What a binder for the CinA C-terminal domain-containing protein wants

One tryptophan stands out at this site: a broad, greasy ring on a target strand, surrounded by lysines, a glutamate and a proline-rich loop. The target is the CinA C-terminal domain-containing protein from Fibrobacter, and the binder is a 64-residue minibinder.

Target sequence: MDNEMNIKELAQEIQKALLARGEMMATAESLTGGLVASHIVDIPGSSAILAGGIVAYQNEVKESLLGVPHEVLENQGAVSAETVKAMAEGARKKFGCEWAIATSGIAGPTGAEPGKPVGTVWMAVANSLQNEAFCKIFEGNRTEVREKSVYSVLGKLLFLLNNQKSTCTSEH

Starting binder, the first reference: MRFEDLSPEVQRELLRKLSKILRRVRAGGMNAPLIIVELKVDGRTYEFYQYFDENGRVVRVELR

Folding the sequences together gives this model.
Amino acid sequence: MDNEMNIKELAQEIQKALLARGEMMATAESLTGGLVASHIVDIPGSSAILAGGIVAYQNEVKESLLGVPHEVLENQGAVSAETVKAMAEGARKKFGCEWAIATSGIAGPTGAEPGKPVGTVWMAVANSLQNEAFCKIFEGNRTEVREKSVYSVLGKLLFLLNNQKSTCTSEH
Amino acid sequence: MRFEDLSPEVQRELLRKLSKILRRVRAGGMNAPLIIVELKVDGRTYEFYQYFDENGRVVRVELR
Repeated sequence: MDNEMNIKELAQEIQKALLARGEMMATAESLTGGLVASHIVDIPGSSAILAGGIVAYQNEVKESLLGVPHEVLENQGAVSAETVKAMAEGARKKFGCEWAIATSGIAGPTGAEPGKPVGTVWMAVANSLQNEAFCKIFEGNRTEVREKSVYSVLGKLLFLLNNQKSTCTSEH
Repeated sequence: MRFEDLSPEVQRELLRKLSKILRRVRAGGMNAPLIIVELKVDGRTYEFYQYFDENGRVVRVELR
């Protein structure tokens, strides 16, 4: 029987990994509306590893605060690999963090787009070595899609933290 | 978990849901080499890794 981590356990392991690396994270959230940052904050001591986050719910905010290129939003849309990669890198730069996550998707019950049914979520995890976007199509109501997005992006972040060399030397 | 190990009822419902999603993805031309589709049947969650070629055709599907 497999015992998978829940969101709280993921957040705890992420905090432990970031502390061990001497690194910090930021968030760039659209459909999740701050839930990713909220679950990180739920863990006592999170101020040591979370710099902050931006809830970029409108395309204009993605452009002005996160530097997402206008043509990316025009041509690929807000729910796209290109948009979440730009959101994640924008948050890294804005907050001066080693890591950032981004989420952009269609939580529903409305808002489906051609080729992007309700439940389509693009996510990204970026640091100085890579900027990796991935897409899931979740089944569930609005709340479930948003929560599953938190689980998935945090799961990816933890995977990278556990499987990637630190970019920070242990300095005092 | 292998797909063929699931009951026929679960298999049919998963294929029905998966086909619906694939038709919508193809109709809109979303270009991604991999899309992970999460489906729920009888309270259990199933993840299908769907790999696409450069023309947007599904070339491989894996249940994980």

That tryptophan is target W122, and binder A32 sits against it. Most of the remaining contact runs along binder strand 1. There I36 and E38 pair backbone to backbone with the target strand C135 to F138 and the loop residue E139 just beyond it, while I35 and V37 rest on target I137. E38 also forms a salt bridge with target K148, which lies on a helix. Binder K40 hydrogen-bonds to E139 through its backbone. On binder helix 1, K17 pairs with target E139, I21 meets I137, and R24 lies on P117. On strand 2, binder E47 pairs with target K136.

Everything below, shapes and outcomes alike, is computed: structures are predicted, then judged at the interface, and nothing is measured. Whether any of these designs really binds is unknown. Each variant is compared with the reference, and a swap is carried forward only when the variant replaces that reference.

Q: I would appreciate it if you could let me know whether the G28->W, E38->I substitution, at the end of helix 1 and in strand 1, tends to improve or spoil binding to the target.
A: It tends to spoil it, and badly, by prediction; the reference stays. Binder G28 only grazes target P114 and G115, while E38 holds K148 by charge. The model finds no dependable placement for the variant, so its new contacts can't be read. One likely factor is that isoleucine has no charge to offer K148, but the bulky W28 arrives at the same time and the two can't be separated.

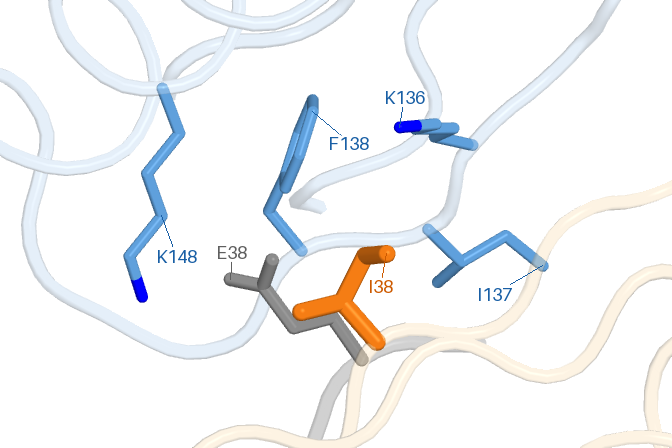
Close-up of binder E38->I, with the old side chain gray, the new one orange and target residues K136, I137, F138 and K148 blue. Each close-up shows one of several predicted models, with close polar atoms joined by dashes; the discussion ignores those that don't recur across predictions.

Q: Could E38->L with K40->Y, two swaps on strand 1, cost the binder some of its grip on the target?
A: Yes, the predicted grip loosens greatly, and the reference is unchanged. E38 gives up its charge opposite target K148, and K40, whose backbone bonds to target E139, takes on a large aromatic ring. Again the predicted complex doesn't settle. Losing the negative charge probably hurts, though the share owed to Y40 is unknown.

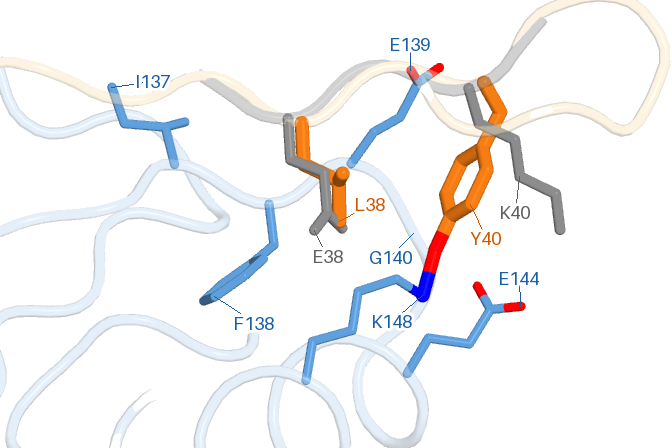
Close-up of binder E38->L and K40->Y, with target residues I137, F138, E139, G140, E144 and K148.

Q: I35->P plus E38->V, both in strand 1: keep or toss, binding-wise?
A: Toss; binding is predicted to be far worse, and the reference holds. I35 rests on target I137, and E38 bridges to K148. No trustworthy pose comes out for the pair. Proline lacks the backbone hydrogen that strands use for pairing, so P35 may well disturb the strand that carries this interface. V38 also drops a charge, and this variant can't say which swap matters more.

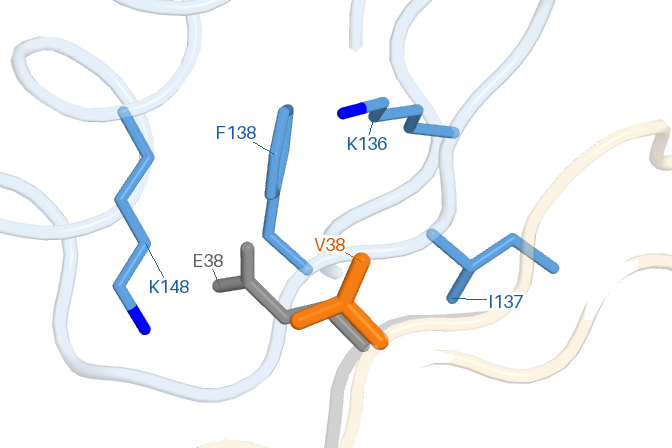
Close-up of binder E38->V, laid onto the earlier design's pose, with target residues K136, I137, F138 and K148.

Q: Is binding impaired by K17->D together with G28->Y, both on helix 1?
A: Yes, severely impaired, according to the prediction; the reference remains. K17 is the positive partner of target E139, and G28 lies lightly by P114 and G115. The variant's position on the target is left uncertain. D17 would put a negative charge near a negative glutamate, which plausibly repels, but the bulk of Y28 could contribute too.

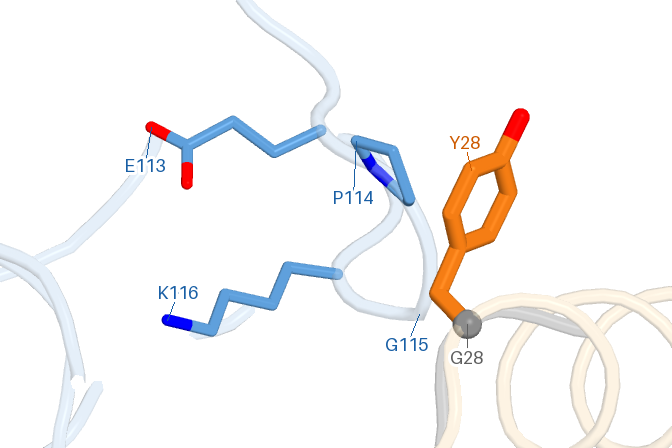
Close-up of binder G28->Y, laid onto the earlier design's pose, with target residues E113, P114, G115 and K116.

Q: With respect to the target, would you kindly let me know whether the V25->N, E38->Y variant, one swap on helix 1 and one on strand 1, is predicted to be an improvement on the reference?
A: No, a large step backward, so the reference stands. V25 lightly touches target G115, P117 and I137, and E38 serves K148. Once more the prediction can't place the binder reliably. N25 brings polarity to a mostly greasy spot and Y38 removes a charge; either or both may be to blame.

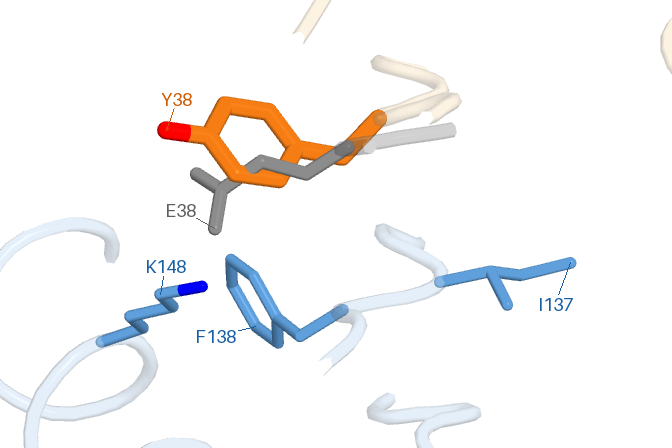
Close-up of binder E38->Y, with target residues I137, F138 and K148.

Q: What's the effect of K40->V with T45->D, on strands 1 and 2, on binding to the target?
A: Positive, by prediction, and this variant becomes the new reference. V40 keeps the backbone bond to target E139 and now rests against that residue as well. T45 has no steady contact beforehand, whereas D45 forms a salt bridge with K148. A second negative charge near that lysine is a sensible reason for the gain, though the two swaps aren't tested apart.

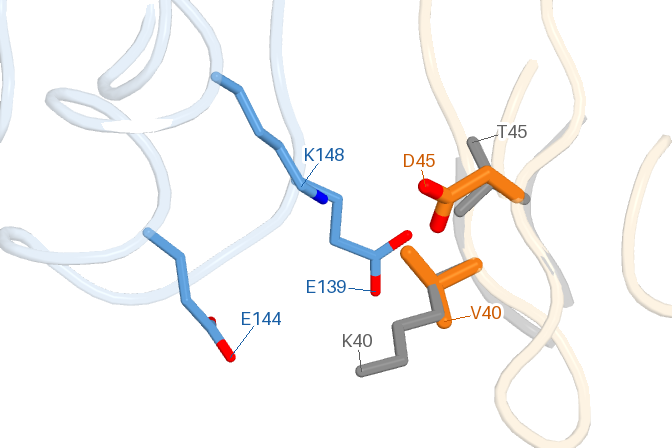
Close-up of binder K40->V and T45->D, with target residues E139, E144 and K148.

Q: I would appreciate it if you could let me know whether the I21->M, E47->L substitution, on helix 1 and strand 2, tends to improve or spoil binding to the target.
A: It tends to spoil it, by a wide predicted margin; the reference keeps V40 and D45. M21 still meets target I137 and adds contact with P117. L47, however, loses the salt bridge that E47 makes with K136 and finds no steady partner. The lost charge pair is the visible cost, but the methionine isn't cleared by this result.

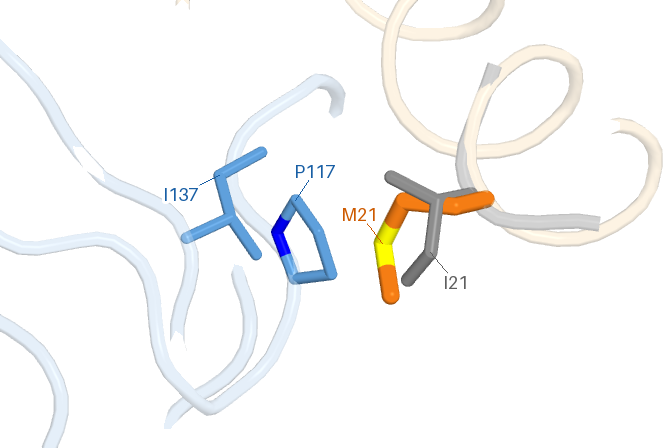
Close-up of binder I21->M, with target residues P117 and I137.

Q: Could E38->V with N55->Q, in strand 1 and a loop, cost the binder some of its grip on the target?
A: No, the predicted grip tightens, and both swaps enter the reference. V38 keeps the backbone pairing with target I137 and E139 and lies against K136 and F138, but gives up the salt bridge to K148. D45 already pairs with that lysine, which may make the loss affordable. Neither N55 nor Q55 has a steady target contact. The same E38->V swap appears earlier beside P35, without D45, and fares far worse, so its company seems to matter.

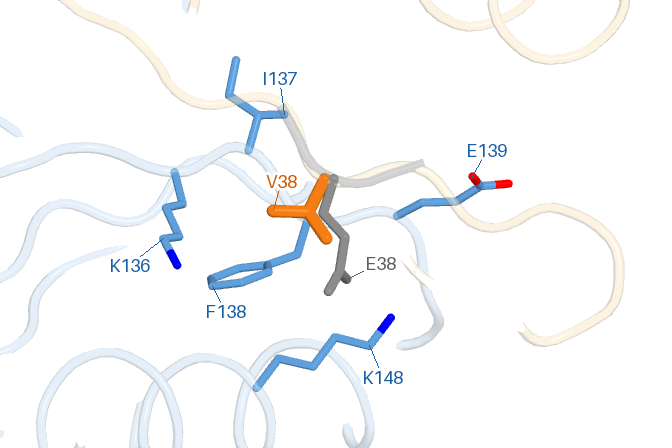
Close-up of binder E38->V, with target residues K136, I137, F138, E139 and K148.

Q: L63->F, near the end of strand 3: keep or toss, binding-wise?
A: Either; predicted binding is about the same, and the reference keeps L63. Neither side chain has a steady contact with the target, which fits an interface that hardly notices the larger ring.

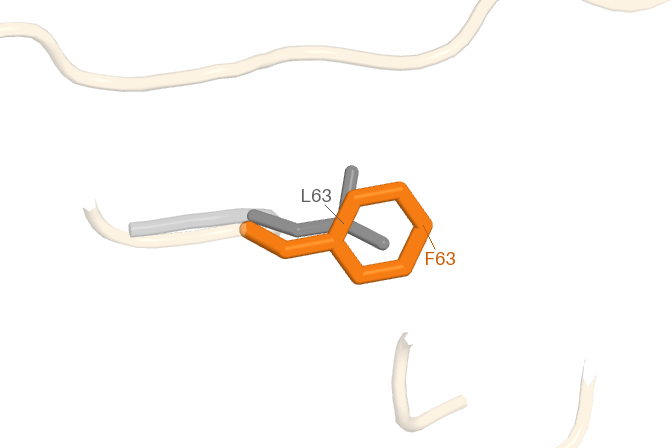
Close-up of binder L63->F, with no target residue near enough to be drawn.

Q: Is binding impaired by Q50->N, on strand 2?
A: Not at all; it's predicted to be enhanced, and N50 joins the reference. Yet neither the glutamine nor the slightly shorter asparagine steadily touches the target. The contacts don't explain this gain.

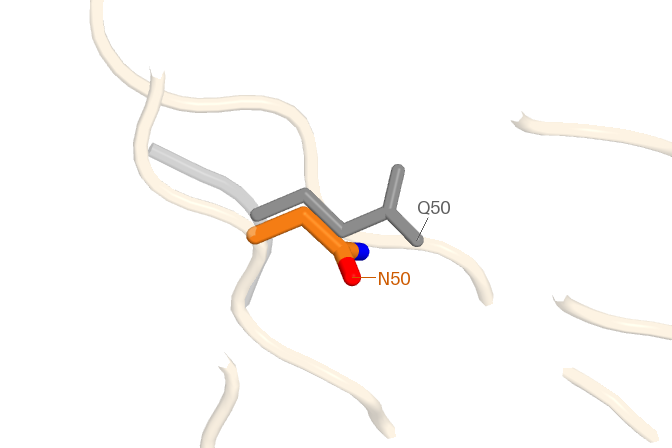
Close-up of binder Q50->N, with no target residue near enough to be drawn.

Q: With respect to the target, would you kindly let me know whether the I36->L variant, in strand 1, is predicted to be an improvement on the reference?
A: No, a step backward, so I36 stays. L36 keeps the backbone pairing with target C135 and I137 and still lies on K136. The two side chains are equally greasy and the listed contacts are identical, so the contacts leave the drop unexplained.

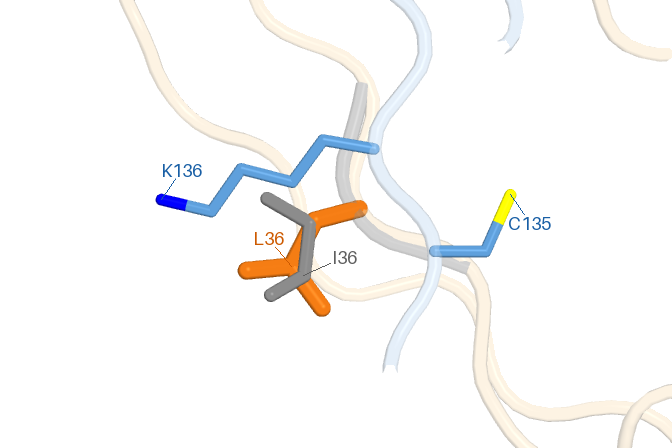
Close-up of binder I36->L, with target residues C135 and K136.

Q: What's the effect of R24->M with Y51->F, on helix 1 and strand 2, on binding to the target?
A: Neutral, as predicted, and the reference is unchanged. M24 covers target P117 just as R24 does, and residue 51 has no steady target contact either way. Proline offers a greasy surface, so the arginine's charge is probably not essential there.

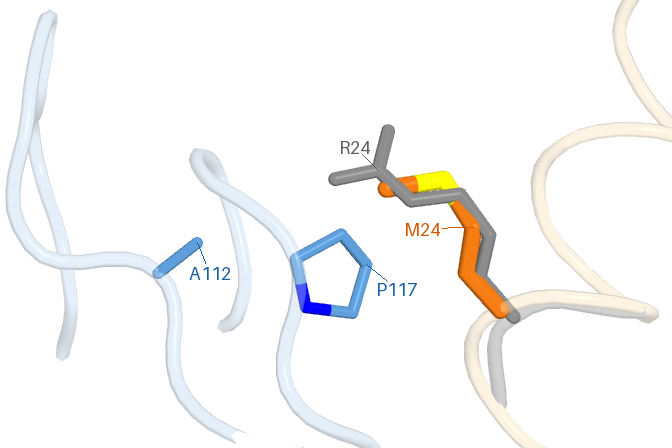
Close-up of binder R24->M, with target residues A112 and P117.

Q: I would appreciate it if you could let me know whether the R24->M, D42->N substitution, on helix 1 and in a loop, tends to improve or spoil binding to the target.
A: It seems to do neither, by prediction; the reference stays. M24 again rests on target P117. D42 touches nothing steadily on the target, and neither does N42, so losing that charge has no visible consequence at the interface.

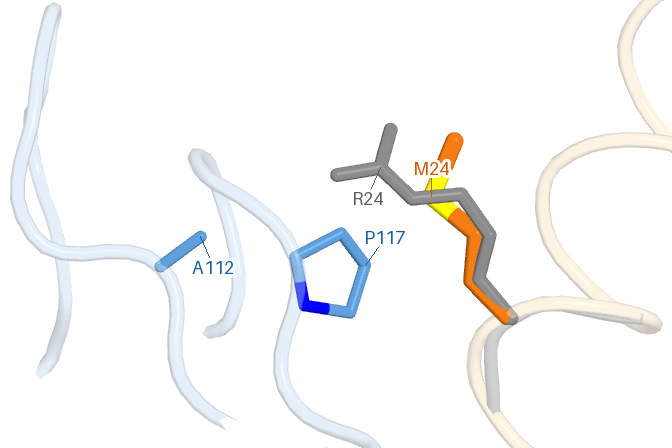
Close-up of binder R24->M, in the variant that also carries D42->N, with target residues A112 and P117.

Q: Could G28->L, at the end of helix 1, cost the binder some of its grip on the target?
A: Yes, the predicted grip loosens, and G28 is retained. This is surprising on contacts alone: L28 lies against target P114 and G115 and gains a backbone pairing with G115, where the glycine barely reaches. Perhaps the added bulk strains a tight spot, but the contacts don't show it.

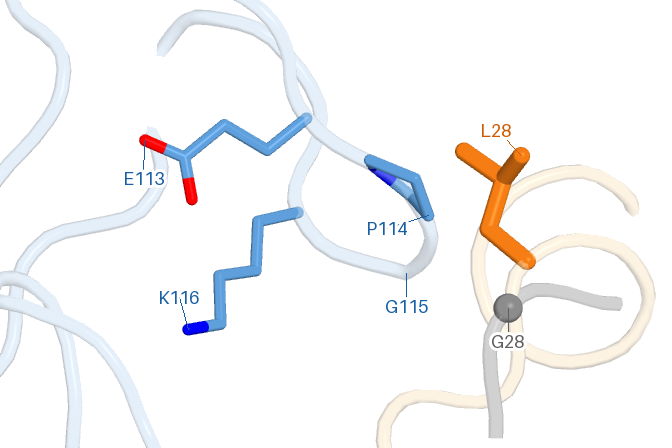
Close-up of binder G28->L, with target residues E113, P114, G115 and K116.

Q: R24->K plus L39->I, on helix 1 and strand 1: keep or toss, binding-wise?
A: Either; binding is predicted to be about level, and the reference stands. K24 holds the contact with target P117, and residue 39 only brushes E139 before and after. V40 loses its side contact with E139, evidently without much predicted cost.

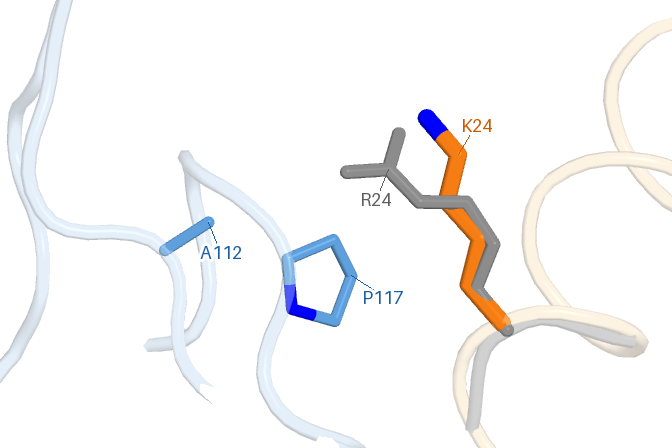
Close-up of binder R24->K, with target residues A112 and P117.

Q: Is binding impaired by R24->F with V25->I, neighbors on helix 1?
A: No, it's predicted to be preserved, without a gain, so the reference stays. F24 spreads over target G115, K116 and P117, and I25 settles on I137 where V25 only skims. More greasy contact doesn't translate into a better prediction here.

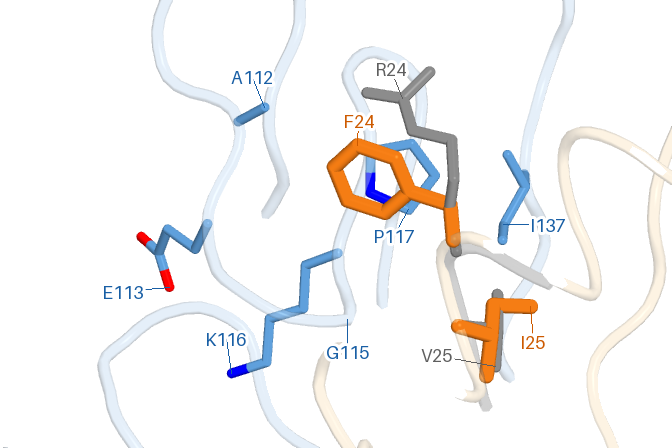
Close-up of binder R24->F and V25->I, with target residues A112, E113, G115, K116, P117 and I137.

Q: With respect to the target, would you kindly let me know whether the R24->I variant, on helix 1, is predicted to be an improvement on the reference?
A: No, a step backward, and R24 remains. I24 still touches target P117, as every other residue tried here does, so the contact list doesn't say why isoleucine falls behind.

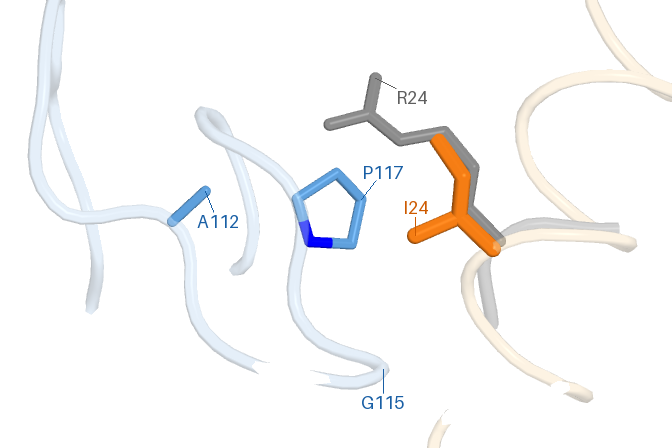
Close-up of binder R24->I, with target residues A112, G115 and P117.

The overall best is therefore the reference carrying E38->V, K40->V, T45->D, Q50->N and N55->Q. It is predicted to be far better than the starting design, with a confidently modelled interface.

Final binder: MRFEDLSPEVQRELLRKLSKILRRVRAGGMNAPLIIVVLVVDGRDYEFYNYFDEQGRVVRVELR

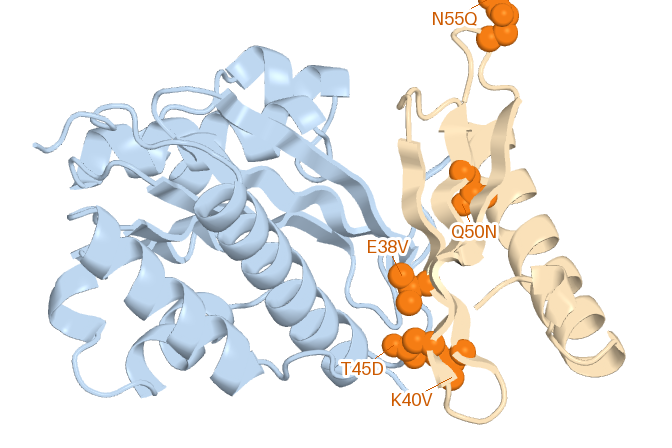
The whole final complex, with the target pale blue, the binder pale orange and the side chains that differ from the start shown as orange spheres.

What does this target want from a binder? The predictions favor a strand whose backbone pairs with target C135, I137 and E139, with greasy side chains at binder 35 and 37 over I137. Position 36 favors isoleucine over leucine. Charges should answer charges: a positive residue at 17 for E139, and negative ones at 45 for K148 and at 47 for K136. The losses at 17 and 47 come with partner swaps, so those two lessons are likely rather than proven. Valine suits position 38 once D45 is present; isoleucine, leucine and tyrosine are tried only without D45 and beside other swaps, so they remain open. Valine at 40 belongs to a winning pair. Position 24 needs something that covers P117, and arginine, lysine, methionine and phenylalanine all appear to serve, but isoleucine doesn't. Keep glycine at 28, since leucine alone lowers the prediction there. Be wary of proline in the pairing strand, and don't assume that more contact means better predicted binding.